# Nanobody design against a TfoX N-terminal domain-containing protein

The target was a TfoX N-terminal domain-containing protein from Hyphomicrobiales.

Target sequence: MLSQGELDDLFCAFGPVRTRPMFGGGGLYADGLMFAIDVDDCIFLKADSSLAEELERRGCRRFAYLARGREVKLNFWSVPEDALDAPEEMARLAHAALAYARSVAEQKARSGKARSSRPHKPPR

Starting nanobody, with residues numbered sequentially along each chain: QVQLVESGGGLVQAGGSLRLSCAASGYPIDYYWMGWYRQAPGKERELVAGISPTGSSTYYADSVKGRFTISRDNAKNTVYLQMNSLKPEDTAVYYCAAAYIEDPDNPYWGQGTQVTVSS

Folding the sequences together gives this model.
Amino acid sequence: MLSQGELDDLFCAFGPVRTRPMFGGGGLYADGLMFAIDVDDCIFLKADSSLAEELERRGCRRFAYLARGREVKLNFWSVPEDALDAPEEMARLAHAALAYARSVAEQKARSGKARSSRPHKPPR
Amino acid sequence: QVQLVESGGGLVQAGGSLRLSCAASGYPIDYYWMGWYRQAPGKERELVAGISPTGSSTYYADSVKGRFTISRDNAKNTVYLQMNSLKPEDTAVYYCAAAYIEDPDNPYWGQGTQVTVSS
């Protein structure tokens, strides 16, 4: 996993990023929303169809892993190499990923109204 | 829905070893990141070790690195934690956890197994 100092450098034009170690990788959070993952020091952005199409055209790869002999593909795409040295471009991509994460969370909140779901509400 | 049952906890002297097992049922663990968490009285639950669905990537908390080893056997639907060189500060309830990569804040939890390390 990338260090906090490395993340601060990469996302300096975007804003503060926090990590939570996950079971073999790390979630990257802004505004309390997971917008990216760090797996083996590679950042993958949460991507809607529009961002995914852009990143695919730029030669980025979709995060995938093998389970039960099948490839499982997730809606996370690698950051283009030229963004690693370009803070404003990283910020643009990160904002797109965060906007998608926010829209998903908002849709979940509306549809979750019909379900009695409270296990993830943090204490005040 | 996956159900997780931990075993292998107990009382052990400092410097000793234990091996925890997490038997999963109801769904294949192939689709989950698996992890071991622990919680001592009055403390928050903390991630101790994690392992990717195929076992290709692992994570260890600094406090256990070099002493603990996580492994998985997807064919047996089971996850393990080998704990060596145990210390009194390792005393806790140990929980097995399973989560989809895209939903890490909603893990499935086991009921826990007590590990007590005496000096």

All structures and binding outcomes described here were computed, not measured.

Trial 1. Tyr31→Arg in CDR1 and Thr54→Tyr in CDR2 together had a strongly negative predicted effect. In the starting design, Tyr31 lay against the target's Ala67, Arg68 and Val72, and Thr54 against its Leu66. The variant could not be placed reliably on the target. Arginine may have been repelled by Arg68, or tyrosine may have been too bulky at position 54, but the two could not be judged separately. The starting design remained the parent.

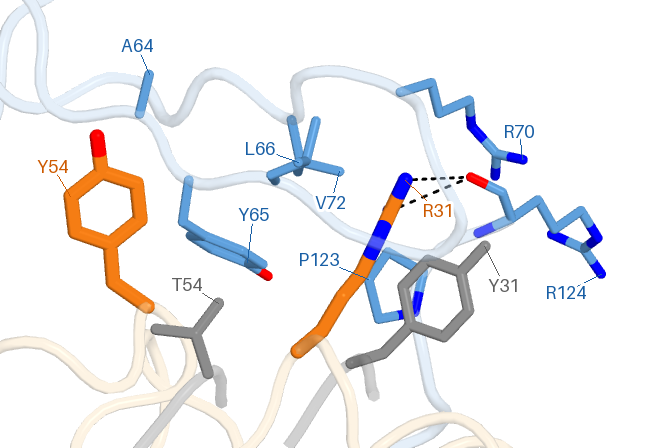
Tyr31→Arg and Thr54→Tyr near the target's Tyr65, Leu66, Arg70 and Val72, with old side chains gray, new ones orange and target residues blue. These views use one predicted model apiece and draw its polar contacts as dashes; a bond that most other predictions lack is treated as absent in the text.

Trial 2. The predicted effect of Glu102→Thr, in CDR3, was negative. The glutamate had only grazed the target's Met34, Leu74 and Phe76, yet with threonine there was no dependable model of the complex. Such light contacts did not explain the result, though a side chain branched close to the backbone might have altered the loop's shape. The substitution was dropped.

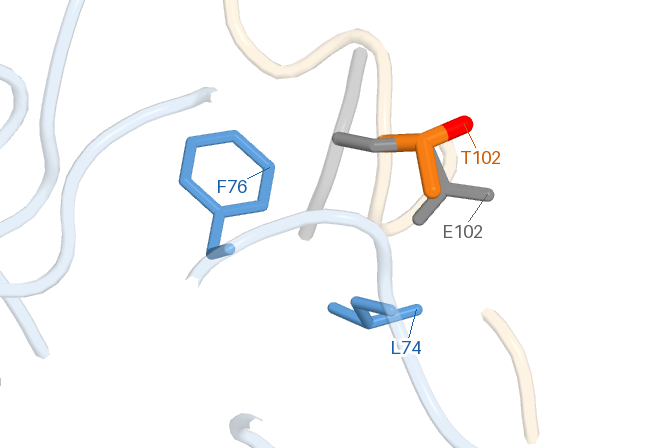
Glu102→Thr beside the target's Leu74 and Phe76.

Trial 3. Pro107→Ala, also in CDR3, had a positive predicted effect. The proline had made no lasting contact, and the alanine only brushed the target's Met22, but the nanobody shifted on the target. Its Trp33 gained packing against Val39, Tyr59 against Gly24 and Tyr100 against Arg118, while Ile101 lost the target's Phe63. Removing the proline ring probably freed the backbone to settle differently, which would make the benefit indirect. This variant became the parent.

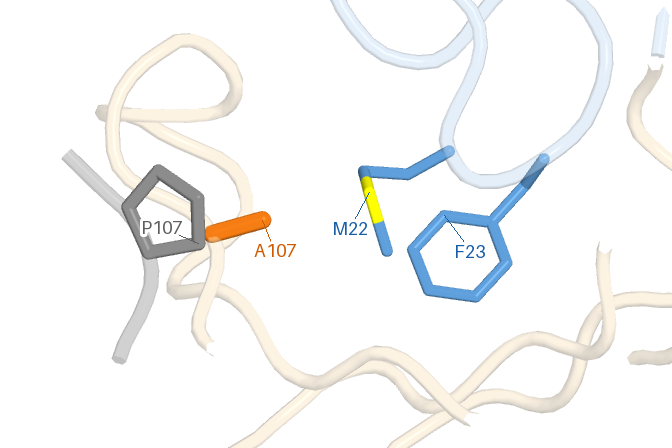
Pro107→Ala near the target's Met22 and Phe23.

Trial 4. Combining Asp30→Pro in CDR1 with Tyr108→Lys in CDR3 gave a strongly negative predicted effect. Asp30 had formed a salt bridge with the target's Arg68, and Tyr108 had packed against and hydrogen-bonded to its His120. No credible bound arrangement emerged for the variant. Proline could not replace the charge pairing, and lysine brought positive charge toward an already basic target tail, so either may have contributed. Neither was kept.

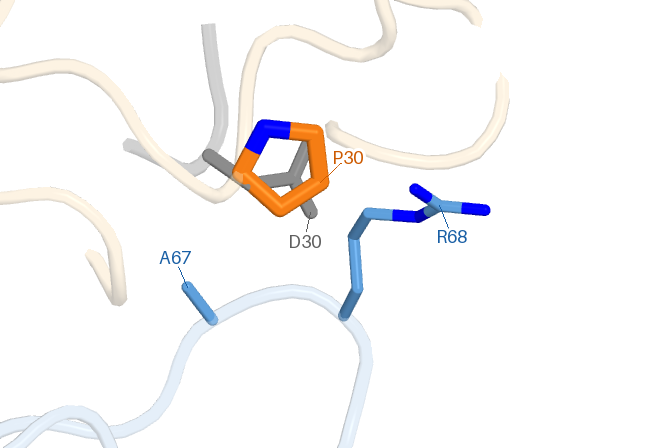
Asp30→Pro beside the target's Ala67 and Arg68.

Trial 5. For Asn106→Leu in CDR3, the predicted effect was strongly negative. The asparagine had rested against the target's Arg115, and with leucine the nanobody's position became uncertain. Because the two side chains are similar in size, the likelier cause was the loss of a polar amide, which suits a charged neighbour and can help hold a turn. The parent kept Asn106.

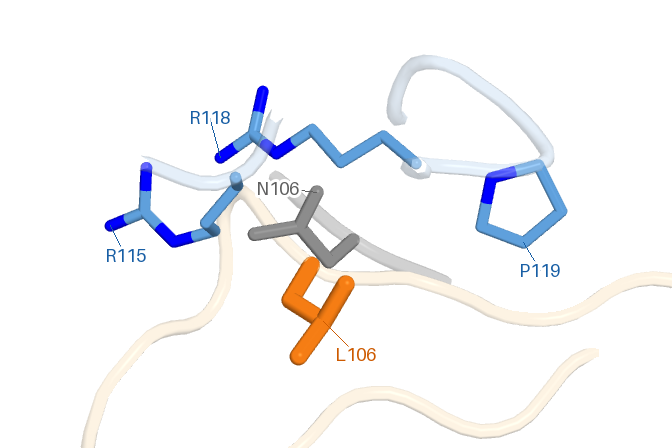
Asn106→Leu with the target's Arg115, Arg118 and Pro119.

Trial 6. Two CDR3 substitutions, Ala99→Met and Asp103→Asn, had a negative predicted effect. Ala99 had just reached the target's Met22, whereas the longer methionine packed on its Phe23. Asp103 had been in marginal contact with the target's Arg115, and the neutral asparagine found no regular partner. The binder's Trp33 also exchanged Val39 for Tyr65. Crowding near Phe23 or the loss of a negative charge could have outweighed the added packing, and the pair was discarded.

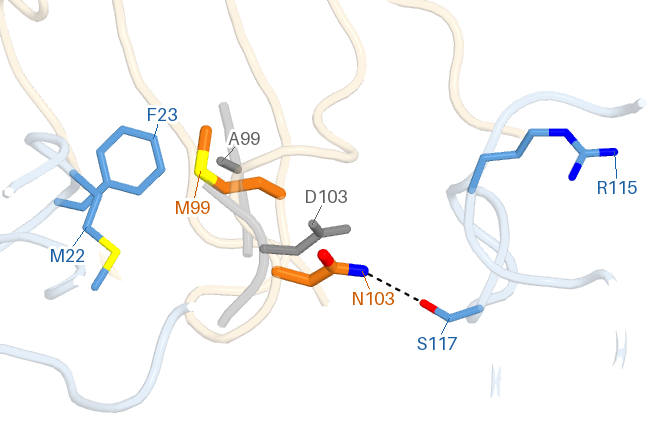
Asp103→Asn and Ala99→Met with the target's Met22, Phe23, Arg115 and Ser117.

Trial 7. Ile101→Val and Pro104→Phe, both in CDR3, were strongly negative in their joint predicted effect. Ile101 had packed against the target's Gly26 and Ile37, and Pro104 against its Met22 and Met34. The variant had no well-defined placement. Valine shortened one nonpolar contact residue, while phenylalanine put a large ring in place of a compact, rigid one, so both plausibly spoiled the fit. The parent was unchanged.

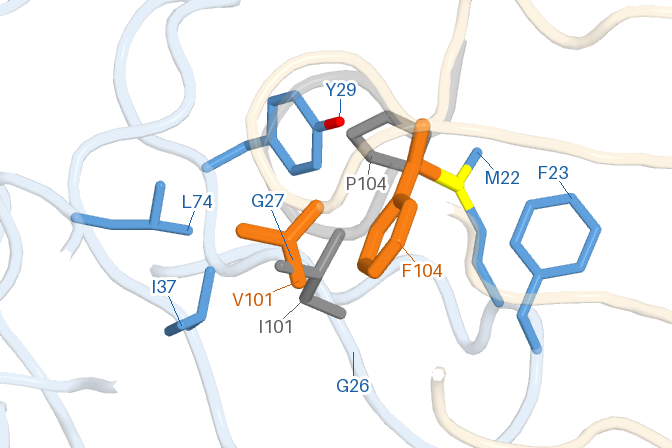
Ile101→Val and Pro104→Phe among the target's Met22, Phe23, Gly26, Tyr29 and Ile37.

Trial 8. Tyr31→Gln in CDR1 with Glu102→Val in CDR3 also had a strongly negative predicted effect. In the parent, Tyr31 made a backbone hydrogen bond to the target's Tyr65 and packed against Ala67, Arg68, Val72, Pro122 and Pro123. Glu102 lay on the target's Leu74 and Phe76 and formed a salt bridge with its Arg118. The variant could not be docked with confidence. It had lost both a broad aromatic surface and a charge, and valine repeated the branching of the earlier threonine, but the cost could not be apportioned. Both substitutions were dropped.

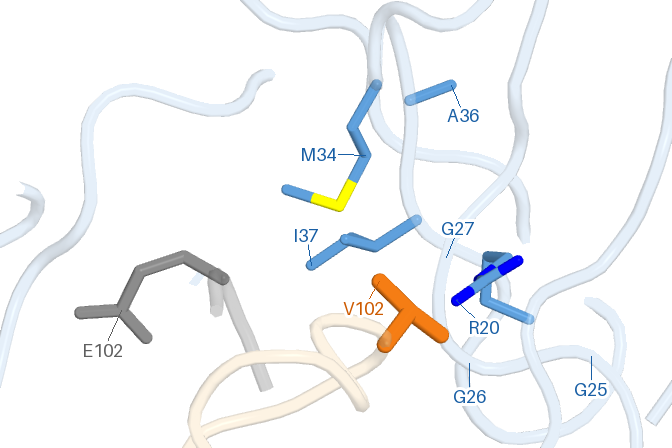
Glu102→Val, with the variant laid onto the parent's pose, near the target's Arg20, Gly26, Met34 and Ile37.

Trial 9. The predicted effect was positive when Trp33→Ala in CDR1 was paired with Tyr59→Phe in CDR2. Trp33 had contacted the target's Phe23 and Val39, and the much smaller alanine retained Phe23. Tyr59 had touched the target's Met1 and Gly24, while phenylalanine packed on its Pro21. Elsewhere, the binder's Thr54 gained Tyr65, Ser57 gained Gly24, and Ile101 recovered Phe63. Less bulk around the target's Phe23 loop may have allowed closer seating, although neither substitution was tested alone. Both entered the parent.

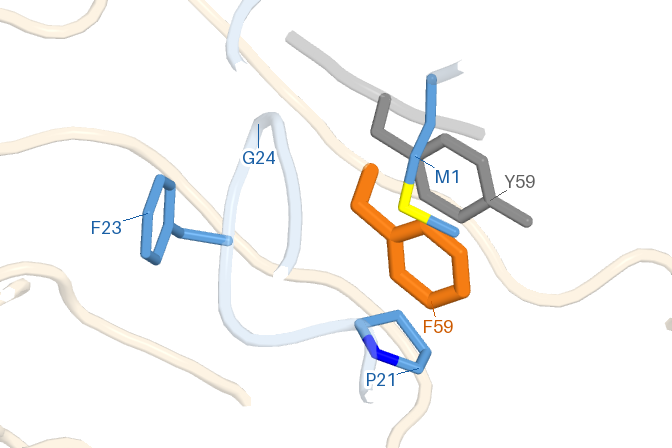
Tyr59→Phe beside the target's Met1, Pro21, Phe23 and Gly24.

Trial 10. Ile101→Met in CDR3 had an essentially neutral predicted effect. Isoleucine had packed on the target's Phe63 and Leu74, and methionine held only Phe63. Further along the loop, Asp103 gained a salt bridge with the target's Lys108, and Asp105 a hydrogen bond to its Tyr29. These gains may have offset the reduced packing, and the position appeared to tolerate another sizeable hydrophobic residue. The parent retained isoleucine.

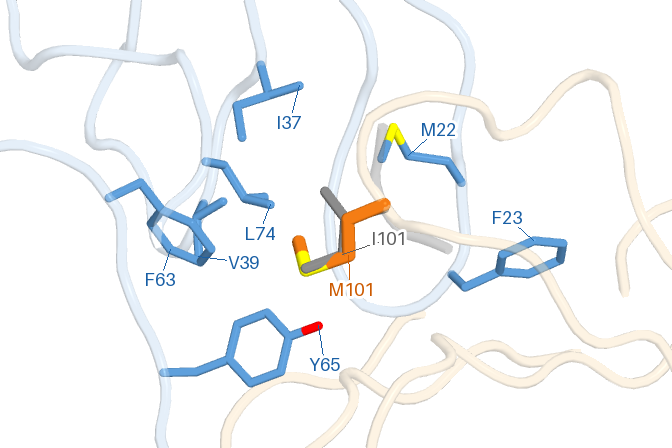
Ile101→Met among the target's Phe23, Ile37, Phe63, Tyr65 and Leu74.

Trial 11. Ala33→Ser in CDR1 and Tyr108→Leu in CDR3 produced a positive predicted effect. Serine packed on the target's Phe23 as alanine had, and neither tyrosine nor leucine at 108 had a persistent target contact. The differences lay elsewhere. The binder's Ser52 reached Phe23, Asp105 hydrogen-bonded to Tyr29, and Thr58 formed a backbone-to-backbone hydrogen bond with Gly24, which Ser57 no longer packed against. This suggested a better fit of CDR2 along the target loop, though the contacts did not show which substitution was responsible. The pair was carried forward in the new parent.

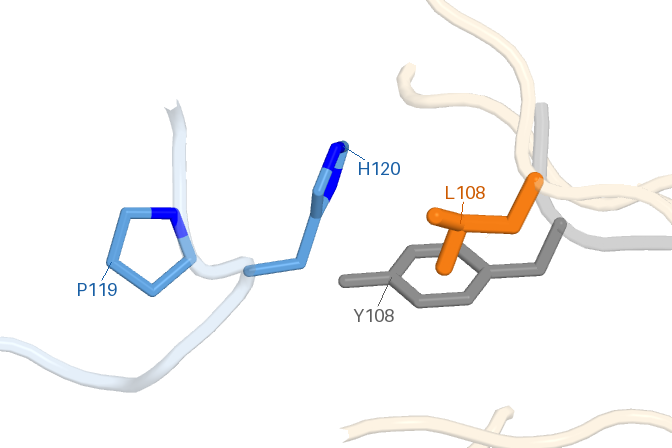
Tyr108→Leu near the target's Pro119 and His120.

Trial 12. With Tyr27→Met in CDR1 and Glu102→Asp in CDR3, the predicted effect was strongly negative. Tyr27 had packed along the target's His120, Lys121 and Pro122, and methionine held none of them. Aspartate kept the glutamate's contact with the target's Phe76 and added Leu74. Meanwhile the binder's Ser52 and Phe59 lost Phe23, and Thr58 lost its backbone bond to Gly24. Losing the aromatic ring against the tail was a plausible cause, but the shorter acid could also have moved the nanobody. Neither was retained.

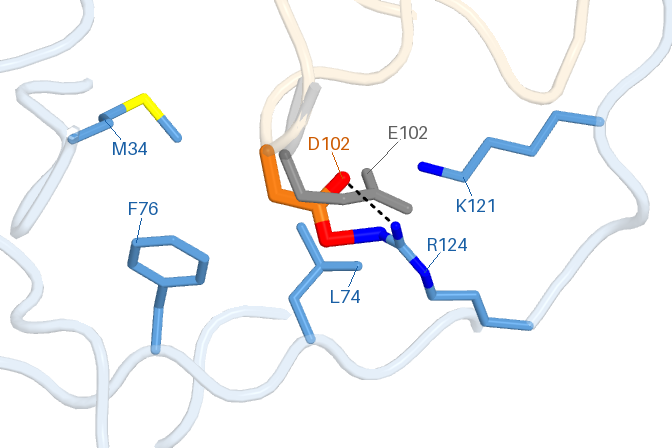
Glu102→Asp with the target's Met34, Leu74, Phe76, Lys121 and Arg124.

Trial 13. Gly50→Asn in CDR2 was negative in its predicted effect. Glycine had scarcely met the target's Met22 and Phe23, whereas asparagine packed on Met22 and hydrogen-bonded to the Phe23 backbone. The binder's Ser57 gained Phe23 and Leu108 gained Ser117, but its framework Leu47 lost Met22, Phe59 lost Phe23, and Ile101 lost Ile37. The new side chain seemed to occupy space the target loop needed, displacing hydrophobic packing worth more than the added bond. Glycine stayed.

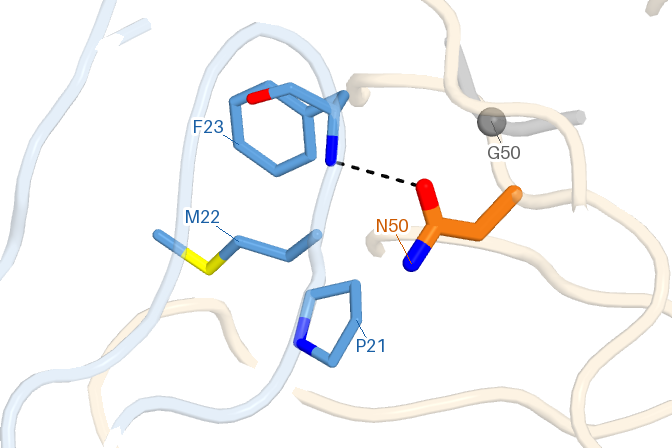
Gly50→Asn against the target's Pro21, Met22 and Phe23.

Trial 14. Tyr32→Asn in CDR1 and Phe59→Ile in CDR2 had a strongly negative predicted effect. Tyr32 had only skimmed the target's His120, while Phe59 had packed against its Pro21 and Phe23. The variant yielded no trustworthy complex. Isoleucine lacked the flat face that tyrosine and phenylalanine had offered at 59, and Tyr32 may have supported the nanobody's own loops, so the cause remained open. The parent stood.

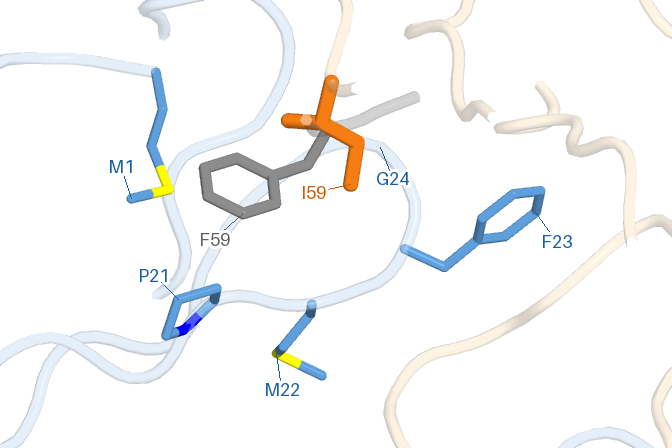
Phe59→Ile beside the target's Pro21, Met22, Phe23 and Gly24.

Trial 15. The predicted effect of Asp103→Ser with Pro104→Ala, both in CDR3, was strongly negative. Asp103 had no stable target partner in the parent, but Pro104 sat against the target's Met22 and Met34. The variant's placement was unresolved. As with the earlier phenylalanine, replacing proline removed a backbone restraint as well as a compact packing surface, although each time a second substitution could have contributed. The pair was not adopted.

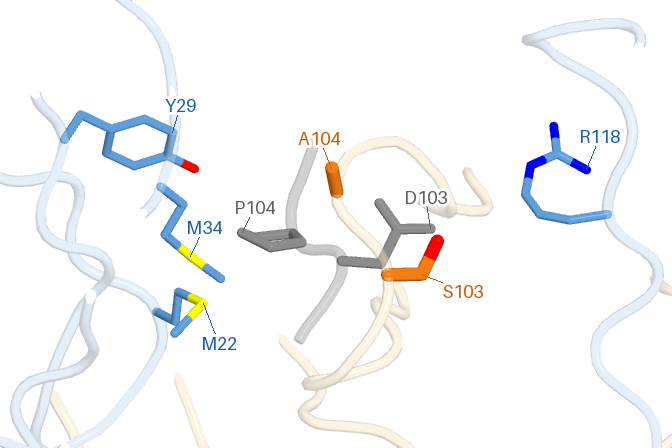
Pro104→Ala and Asp103→Ser, with the variant laid onto the parent's pose, near the target's Met22, Tyr29, Met34 and Arg118.

The best design was the variant from trial 11, which differed from the start by Trp33→Ser, Tyr59→Phe, Pro107→Ala and Tyr108→Leu. Its predicted binding was far better than that of the starting design, and its interface was modelled with confidence.

Final sequence: QVQLVESGGGLVQAGGSLRLSCAASGYPIDYYSMGWYRQAPGKERELVAGISPTGSSTFYADSVKGRFTISRDNAKNTVYLQMNSLKPEDTAVYYCAAAYIEDPDNALWGQGTQVTVSS

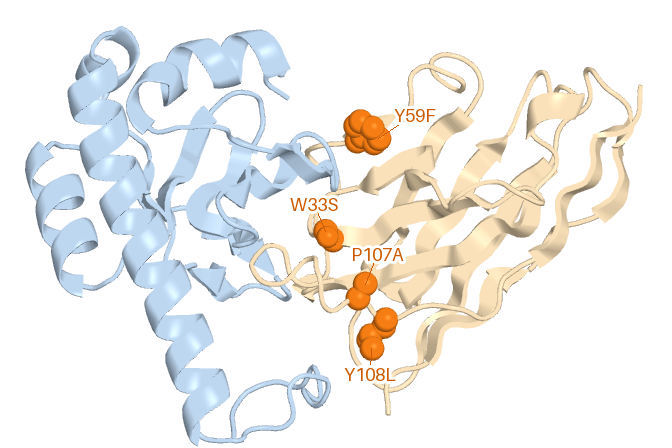
The final complex, with the target pale blue, the nanobody pale orange and the side chains that differ from the start shown as orange spheres.

The predictions favored a binder that left room for the target's Pro21–Gly24 segment and closed around Phe23. That meant a small residue at binder position 33, glycine at 50 and an aromatic ring at 59, supported by Leu47, Ser52 and the backbone bond from Thr58 to the target's Gly24. In CDR3 they favored a sizeable hydrophobic residue at 101, facing the target's Phe23, Ile37, Phe63, Tyr65 and Leu74, and alanine over proline at 107. The best design also kept Glu102 against the target's Phe76, Pro104 against Met22 and Met34, and Asp105 paired with Arg20 and Tyr29. In CDR1, Tyr31 covered the target's Ala67, Arg68 and Val72, with Asp30 also against Arg68, and Tyr27 lay along His120–Pro122.

The clearest things to avoid, each tested alone, were threonine at binder position 102, leucine at 106 and asparagine at 50. Replacing Tyr27, Asp30, Tyr31, Tyr32, Asp103 or Pro104 was disfavored only in paired substitutions, so the case for keeping each was less certain. A new contact at the substituted position was no guarantee of a predicted gain, and the improvements came with changes in how the rest of the nanobody sat on the target.